The binder, an antibody Fv, covered a surface of loops and helices on a DUF1904 family protein from Clostridium botulinum, reaching from the N-terminus to a helix with exposed acidic and hydrophobic side chains. All structures and binding effects described here were predicted by computation, and none was measured in the laboratory.

Target sequence: MKLSIKRISRTFTSEQYNIFCDSVSGLVGSMDVHICSKNIIVRLILFHDIDKIYEVSSIKEYICIFLEELAEEKEIILDIITGKGIGIFSSKTDCMLPSE

Starting Fv: VH: DVQLQESGPSLVKPSQTLSLTCSVTGDVKKYQPWSWIRKFPGNRLEYMGYVTYIGNTHYNPSLKSRISITRDTSKNQYYLDLNSVTTEDTATYYCANDELSYWGQGTLVTVSA VL: DIVLTQSPATLSVTPGNSVSLSCRASQSVKRFLHWYQQKSHESPRLLIKYAKVLDSGIPSRFRGRGRGTRFRLSINSVETEDFGMYFCQQSDTKNETFGGGTKLEIK

This is the structural model for those sequences.
């Protein structure tokens, strides 16, 4: 699996990541991580039909391994969704920001 | 599932370019990128690099000035070129899928005068 | 590059006994560590991926464990077809590397 997972934000209880791969141009996934008392709740959104290039089971395993240090011994609950980004909006500017 | 088969010359002279072909049948987009690995005499394995279906590459830094991995998606063929070979490049060459779970049969290339 | 050091270099065993092979990484590779078997005149065969997951069709007598920098491959009740070379391989970086191998031979 030739994924590049880059953290773009971190708080005491959450992290957000952008996911890239060499097999497809551009952003291929977005991952939000929430650290709870008993578990880690993860929302993974996949773009560009990346789930047709890699098996979902392989993607799940890769993501779980990537998160093991953060999770320590907590249960990882991974919600995997396919989708298409529409844009980024800022409430300060009342305009869509460039998403690319 | 995929099947891989290496082909090319078994003997190459020093200073020449070693050129090999990996022919892939099956789901060529699903199991990418396609990798080249070689095994030296003495059982040492070296990962050489990969190419994706869209043509993006990664090369082992120790080979970076000499290696080229390319593809022809119309033929589902993936090519290894290794320039300026020496006797130290004598090895069995394999192609494999991304997870290195499907391998070709391997082809022995001897570099000799 | 991440160096994988396998030990022992050669392991002699009587069929029916159990063995354990070691692979040590020069830095953490998390669980991106895989085990291969290679018999004479054959291509490498993936045994265990991600340190502990058996590949499809691999007998349950093979078991992997470890994370970070220290990994082991165990073969419970070695069979005659198990003799050959065993390699570890890391995929944590694009510059993937292999261990030097352990030869498993009949005692």
């Amino acid at each position: 699996m030739k994924l590049s997972i880059k953290r773009i934000s971190r708080t005491f209880t959450s992290e957000q990541y952008n996911i890239f791969c060499d097999s497809v141009s551009g952003l291929v996934g977005s991952m939000d991580v929430h650290i709870c008392s008993k578990n880690i709740i993860v929302r993974l959104i996949l773009f560009h039909d990346i789930d047709k290039i890699y098996e979902v089971s392989s993607i799940k395993e890769y993501i779980c391994i990537f998160l093991e240090e953060l999770a320590e011994e907590k249960e990882i609950i991974l919600d995997i969704i396919t989708g298409k980004g529409i844009g980024i909006f800022s409430s300060k500017t009342d305009c869509m920001l460039p998403s690319e | 599932d995929v099947q891989l088969q290496e082909s090319g010359p078994s003997l190459v002279k020093p200073s020449q370019t070693l050129s090999l072909t990996c022919s892939v049948t099956g789901d060529v987009k699903k199991y990418q990128p396609w990798s080249w690995i070689r095994k030296f005499p003495g059982n040492r394995l070296e990962y050489m690099g990969y190419v994706t279906y869209i043509g993006n590459t990664h090369y082992n830094p120790s080979l970076k000035s000499r290696i080229s991995i390319t593809r022809d998606t119309s033929k589902n063929q993936y090519y290894l070129d290794l320039n300026s070979v020496t006797t130290e490049d004598t090895a069995t060459y394999y192609c494999a899928n991304d997870e290195l779970s499907y391998w070709g049969q391997g082809t022995l290339v001897t570099v000799s005068a | 590059d991440i160096v994988l050091t396998q030990s022992p270099a050669t392991l002699s065993v009587t069929p029916g006994n159990s063995v354990s092979l070691s692979c040590r990484a020069s830095q953490s590779v998390k669980r991106f560590l895989h085990w291969y078997q290679q018999k004479s005149h054959e291509s490498p065969r993936l045994l265990i991926k991600y340190a502990k997951v058996l590949d499809s069709g691999i007998p349950s007598r093979f078991r992997g464990r470890g994370r970070g920098t220290r990994f082991r491959l165990s073969i419970n009740s070695v069979e005659t077809e198990d003799f050959g070379m065993y390699f570890c391989q890391q995929s944590d970086t694009k510059n993937e590397t292999f261990g030097g191998g352990t030869k498993l031979e009949i005692k």

H: and L: mark the binder's heavy and light chains, each numbered sequentially rather than by an antibody scheme. Residues without a prefix belong to the target.

## Candidate 1

According to the prediction, the H:V28→P + L:K94→D variant bound about as well as the starting design, which remained the running best. Position H:28, in CDR-H1, made no lasting contact either way, but neighbouring H:K29 now reached D51, K52 and I53, while H:K30 let go of E55. In CDR-L3, the charge reversal traded a salt bridge with D22 for a glancing contact with K2. Gains and losses may have cancelled.

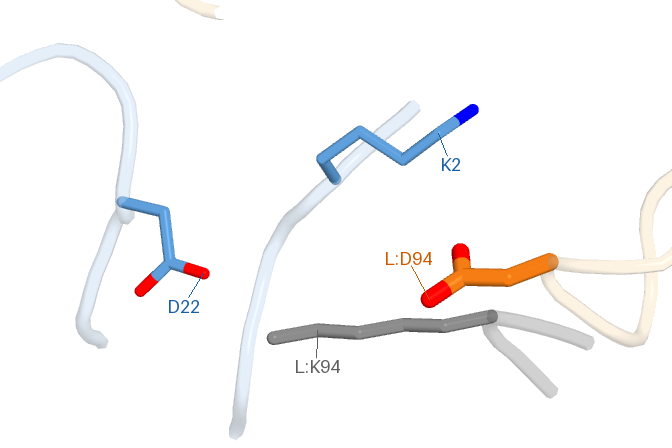
L:K94→D beside K2 and D22, with the old side chain gray, the new one orange and target residues blue. Each close-up shows one of several predicted models, with close polar atoms joined by dashes; the text counts only contacts that most of the models share.

## Candidate 2

H:P33→D + H:E99→H behaved in the model as a severely compromised binder. H:P33 had rested against K2, while H:E99, in CDR-H3, had no regular partner. The variant could not be placed reliably. Losing proline's rigidity may have loosened CDR-H1, but either edit could have been responsible.

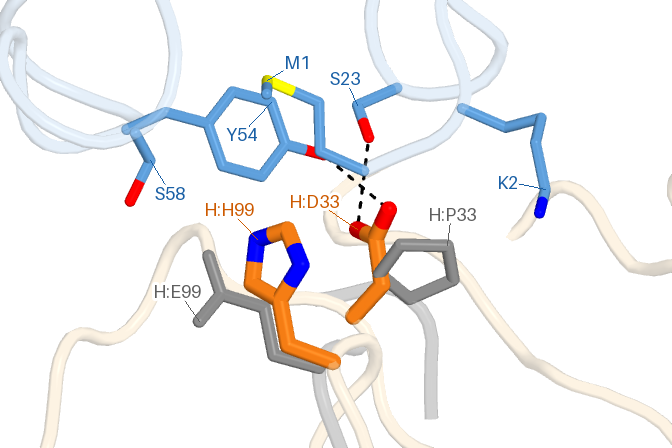
H:P33→D and H:E99→H with M1, K2, S23, Y54 and S58.

## Candidate 3

H:Y50→F + L:R31→H seemed to hurt predicted binding badly. H:Y50, in CDR-H2, had hydrogen-bonded to D22, and L:R31, in CDR-L1, had formed a salt bridge with E68. No dependable pose emerged, plausibly because phenylalanine lacks the hydroxyl and histidine is shorter than arginine and mostly uncharged.

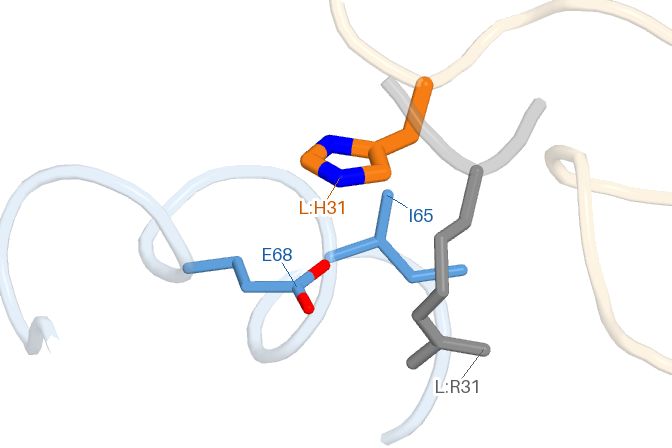
L:R31→H beside I65 and E68.

## Candidate 4

The H:V28→P + H:K30→E variant was predicted to bind better, and became the running best. Position H:30 gave up its salt bridge with E55 for a backbone-to-backbone hydrogen bond with K52. H:K29 bonded to the D51 backbone and lay against K52 and I53, outweighing, apparently, some lost contacts with K2, D22 and S23. H:K29 had done the same in candidate 1, so the shared proline probably reshaped the loop, although it had brought no net gain there.

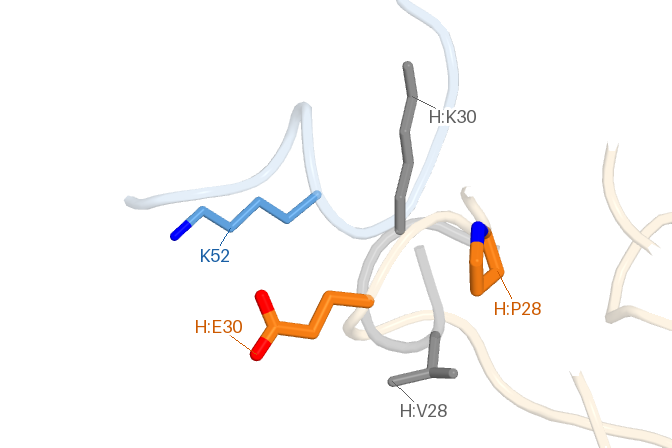
H:K30→E and H:V28→P near K52, with the old binder laid onto the new pose.

## Candidate 5

H:Y31→L + H:W34→R was modelled as an improved binder, and both edits were carried forward. Leucine kept the tyrosine's backbone hydrogen bonds to S23 and K52 and its packing against K52 and I53, losing V24. Position H:34 stayed off the target. H:Q32 gained a bond to the I53 backbone, and both it and H:E99 met Y54, while CDR-H2 lost bonds to D22. The smaller side chain may have let CDR-H1 settle closer, though an indirect effect of the arginine was also possible.

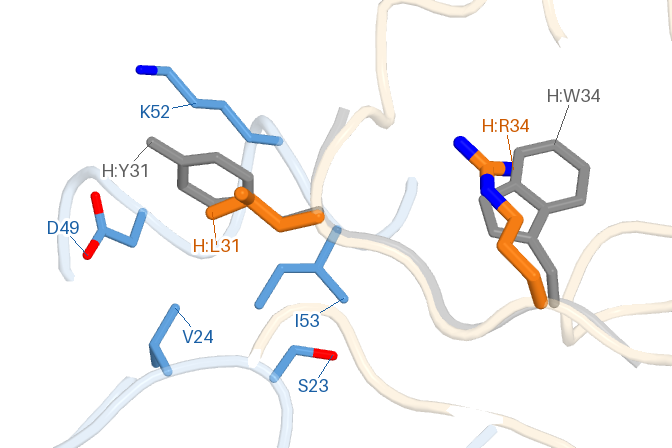
H:Y31→L and H:W34→R with S23, V24, D49, K52 and I53.

## Candidate 6

In the prediction, H:T52→Q + H:E99→P appeared very damaging to binding. H:T52 had sat against D22, and H:E99 had touched Y54 and hydrogen-bonded to S58. The model found no convincing pose. Glutamine may have crowded the D22 loop, and proline could not replace the glutamate's hydrogen bond.

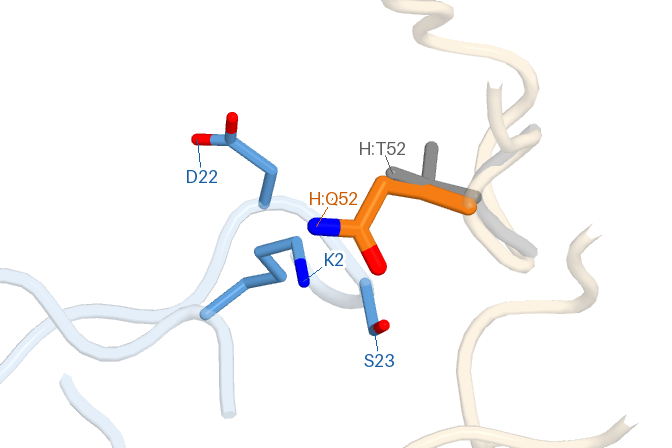
H:T52→Q near K2, D22 and S23, with the variant laid onto the earlier design's pose.

## Candidate 7

By the calculation, the H:T52→Y + L:F32→I variant bound far worse than the running best. The tyrosine spread across K2, D22 and S23, and H:L31 lost its backbone bond to S23. In CDR-L1, isoleucine failed to keep the phenylalanine's contacts with Y62 and I65. A bulky ring at H:52 may have wedged the surfaces apart, or the smaller L:32 may have left a gap.

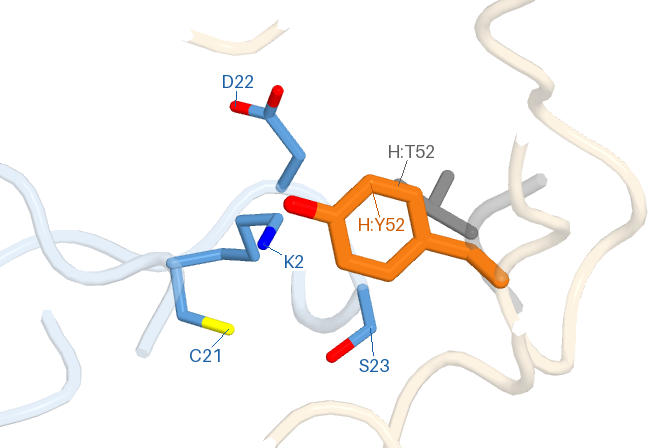
H:T52→Y beside K2, C21, D22 and S23.

## Candidate 8

H:K29→R + H:E30→Q came out of the prediction roughly equivalent to the running best and was not kept. Arginine preserved the lysine's contacts from D51 to E55 and added a salt bridge with D51. Glutamine kept the backbone bond to K52 but lost the packing against it. Either long, basic residue seemed to serve at H:29, and the charge at H:30 looked dispensable in this pairing.

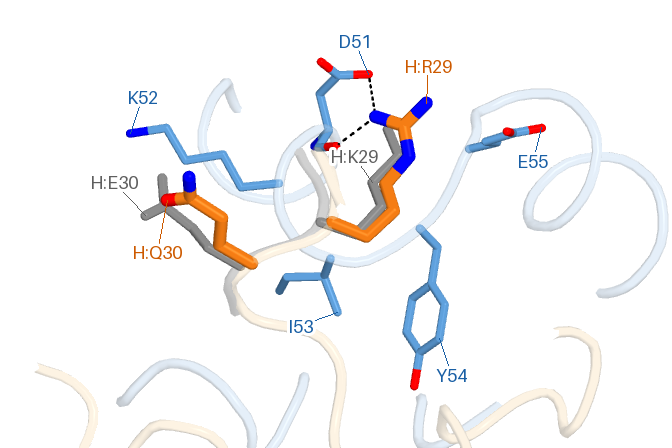
H:K29→R and H:E30→Q along D51, K52, I53, Y54 and E55.

## Candidate 9

H:E30→K + L:Y50→E looked severely harmful to modelled binding. H:E30 had bonded to the K52 backbone, and L:Y50, in CDR-L2, had covered E61 and I65. The variant's position was left uncertain. Both edits put like charges close together, lysine by K52 and glutamate by E61, so repulsion was a reasonable suspect at either site.

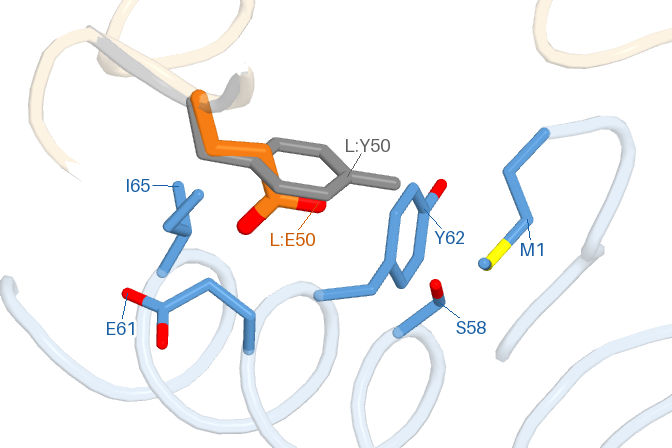
L:Y50→E near S58, E61, Y62 and I65, with the variant laid onto the earlier design's pose.

## Candidate 10

The prediction had the H:L31→W + H:Q32→M variant binding much worse than the running best. Tryptophan touched only I53 and lost both backbone hydrogen bonds. Methionine stayed against Y54 but, lacking glutamine's amide, no longer bonded to the I53 backbone. CDR-H2 regained bonds to D22, which apparently could not compensate for a poorly seated CDR-H1.

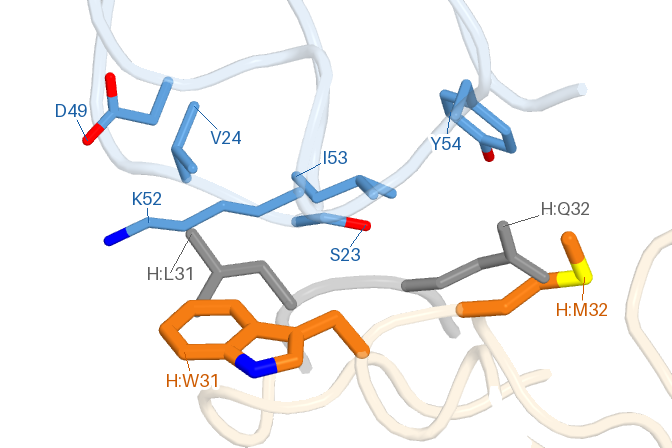
H:L31→W and H:Q32→M with S23, V24, K52, I53 and Y54.

## Candidate 11

H:L31→D + L:R31→Y behaved computationally as a weaker binder. Aspartate stayed against K52 and I53 but lost the backbone bond to S23, and its charge may have sat poorly beside I53. Tyrosine lay against I65 and E68 but could not replace the arginine's salt bridges to E61 and E68, although L:K49 picked up one with E61.

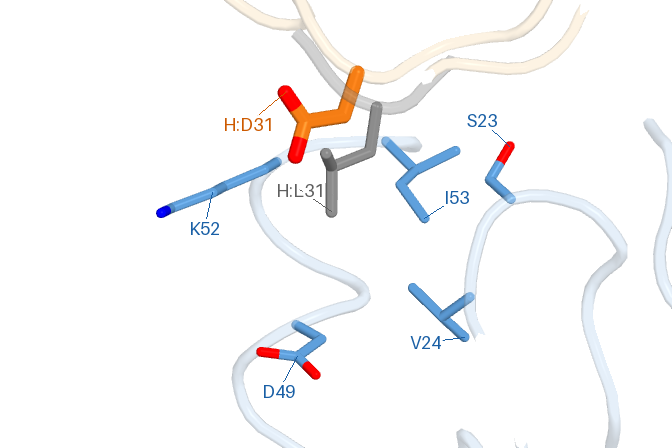
H:L31→D among S23, V24, D49, K52 and I53.

## Candidate 12

H:I54→R + L:F32→I seemed to help predicted binding, and this pair joined the running best. In CDR-H2, isoleucine had rested on D22, S23 and V24. Arginine lay along S23, V24 and S25 and added a hydrogen bond to the V24 backbone, a plausible source of the gain. L:I32 this time kept both Y62 and I65, which pointed to H:T52→Y as the likelier problem in candidate 7.

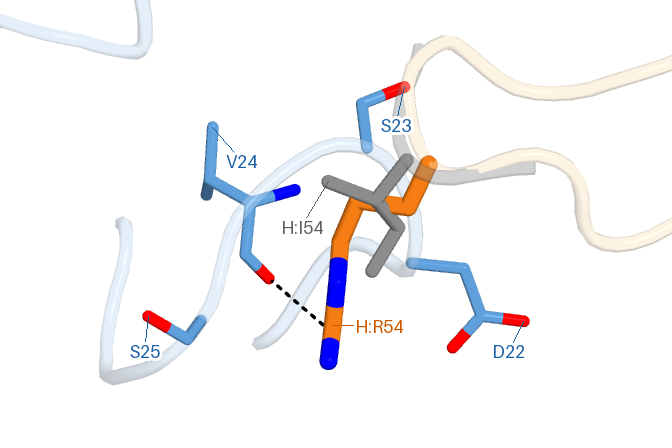
H:I54→R beside D22, S23, V24 and S25.

## Candidate 13

The H:E30→D + L:R31→N variant was computed to bind far worse than the running best. H:E30 had contacted K52 through its backbone, whereas L:R31 had bridged E61 and E68 and leaned on I65. No trustworthy complex was obtained. The short, neutral asparagine was the stronger suspect, since every candidate lacking this arginine had fared worse, though always with a second edit.

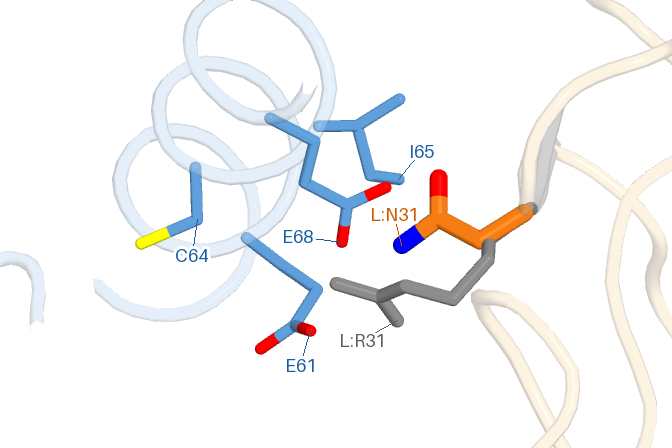
L:R31→N near E61, C64, I65 and E68, with the variant laid onto the earlier design's pose.

## Candidate 14

H:Y50→F + H:D98→R emerged from the model as a greatly weakened binder. H:D98, in CDR-H3, had formed a salt bridge with K2 and hydrogen bonds to Y54 and the M1 backbone. Arginine lost all three, pairing with D22 instead and resting against Y54. Phenylalanine left K2 and only grazed D22. A positive charge probably suited the basic N-terminus poorly.

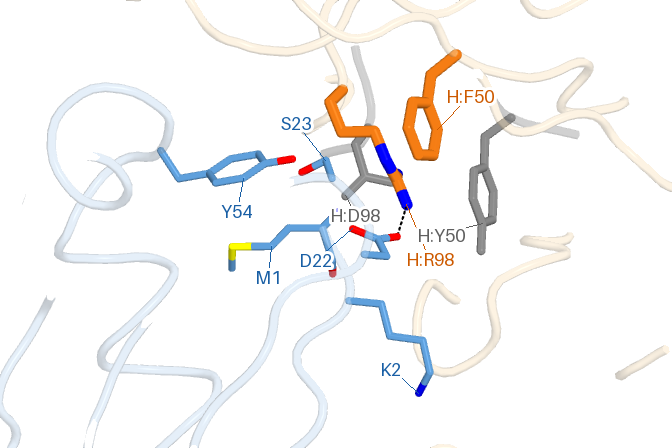
H:D98→R and H:Y50→F with M1, K2, D22, S23 and Y54.

## Candidate 15

H:Y50→N + H:D98→N appeared to reduce predicted binding. H:N50 no longer reached K2, and H:N98 merely brushed M1 and Y54, while H:Q32 lost its bond to I53. Asparagine has nearly the shape of aspartate, so the missing charge at H:98 may have mattered, as may the missing ring at H:50.

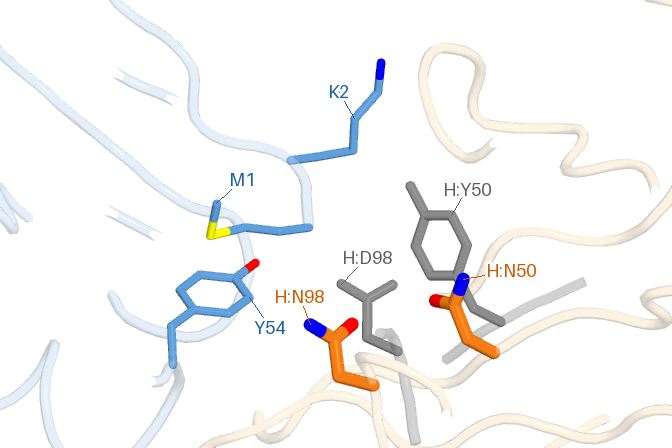
H:D98→N and H:Y50→N with M1, K2 and Y54.

## Candidate 16

According to the prediction, the H:P33→F + H:D98→E variant bound far worse than the running best. H:P33 had lightly touched K2, S23, I53 and Y54, the same corner where H:D98 held the N-terminus. The variant could not be positioned with any certainty. Glutamate kept the charge, so its extra length or the phenylalanine's bulk was the likelier trouble.

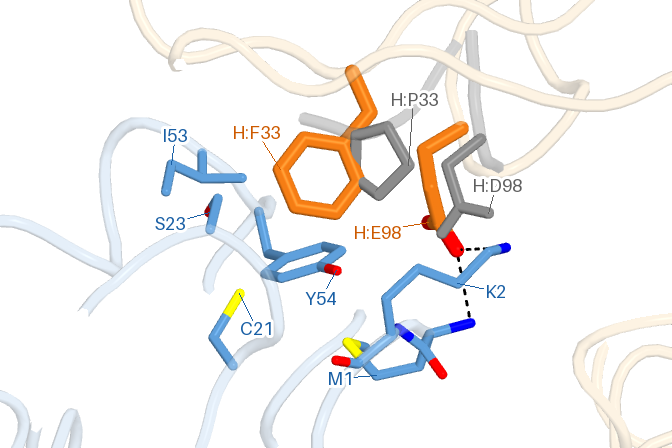
H:D98→E and H:P33→F with M1, K2, S23, I53 and Y54.

## Candidate 17

H:P33→A + H:R54→I was modelled as a poorer binder. Alanine kept only a faint contact with S23. Isoleucine still lay along S23 to S25 but lost the hydrogen bond to V24. This agreed with a useful role for H:R54, though removing the proline could also have contributed.

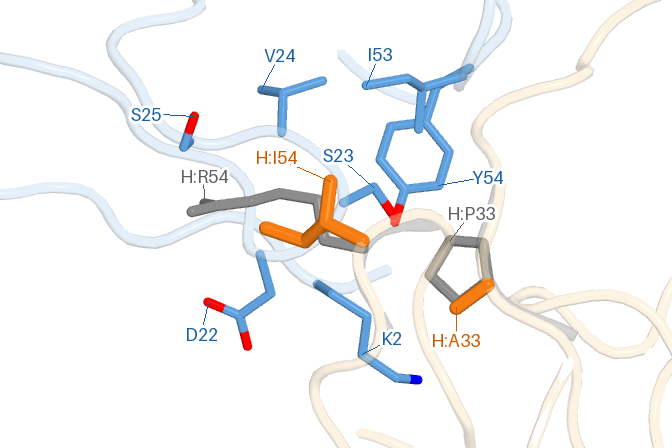
H:R54→I and H:P33→A with K2, S23, V24, S25, I53 and Y54.

## What the target wants

The overall best was candidate 12, carrying H:V28→P + H:K30→E + H:Y31→L + H:W34→R + H:I54→R + L:F32→I. It was predicted to bind far better than the starting design, with a confidently modelled interface.

Final Fv: VH: DVQLQESGPSLVKPSQTLSLTCSVTGDPKELQPRSWIRKFPGNRLEYMGYVTYRGNTHYNPSLKSRISITRDTSKNQYYLDLNSVTTEDTATYYCANDELSYWGQGTLVTVSA VL: DIVLTQSPATLSVTPGNSVSLSCRASQSVKRILHWYQQKSHESPRLLIKYAKVLDSGIPSRFRGRGRGTRFRLSINSVETEDFGMYFCQQSDTKNETFGGGTKLEIK

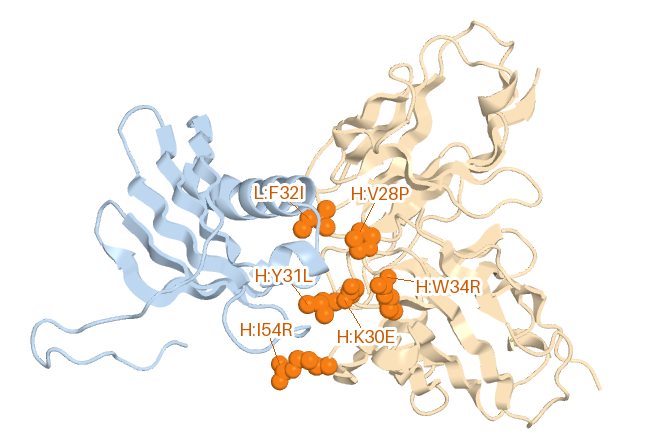
The whole final complex, with the target pale blue, the binder pale orange and the side chains that differ from the start as orange spheres.

Since edits always came in pairs, single-position preferences remain inferences. Along D51 to E55, the predictions favored a closely seated CDR-H1, with a long basic residue at H:29, backbone hydrogen bonds from H:30 and H:31, leucine at H:31, a side-chain hydrogen bond donor at H:32 and proline at H:33. Around M1 and K2 they favored acids, especially aspartate at H:98 alongside L:E96, with tyrosine at H:50 and nearby H:E99 bonding to S58. The D22 to S25 loop suited a small residue at H:52 and arginine at H:54. On the helix, they favored arginine at L:31 between E61 and E68, a hydrophobic L:32 against Y62 and I65, and tyrosine at L:50.

The predictions argued against extra bulk at H:33 or H:52, tryptophan or aspartate at H:31, any of the tested replacements for H:D98 or L:R31, and new like charges facing K2, K52 or E61.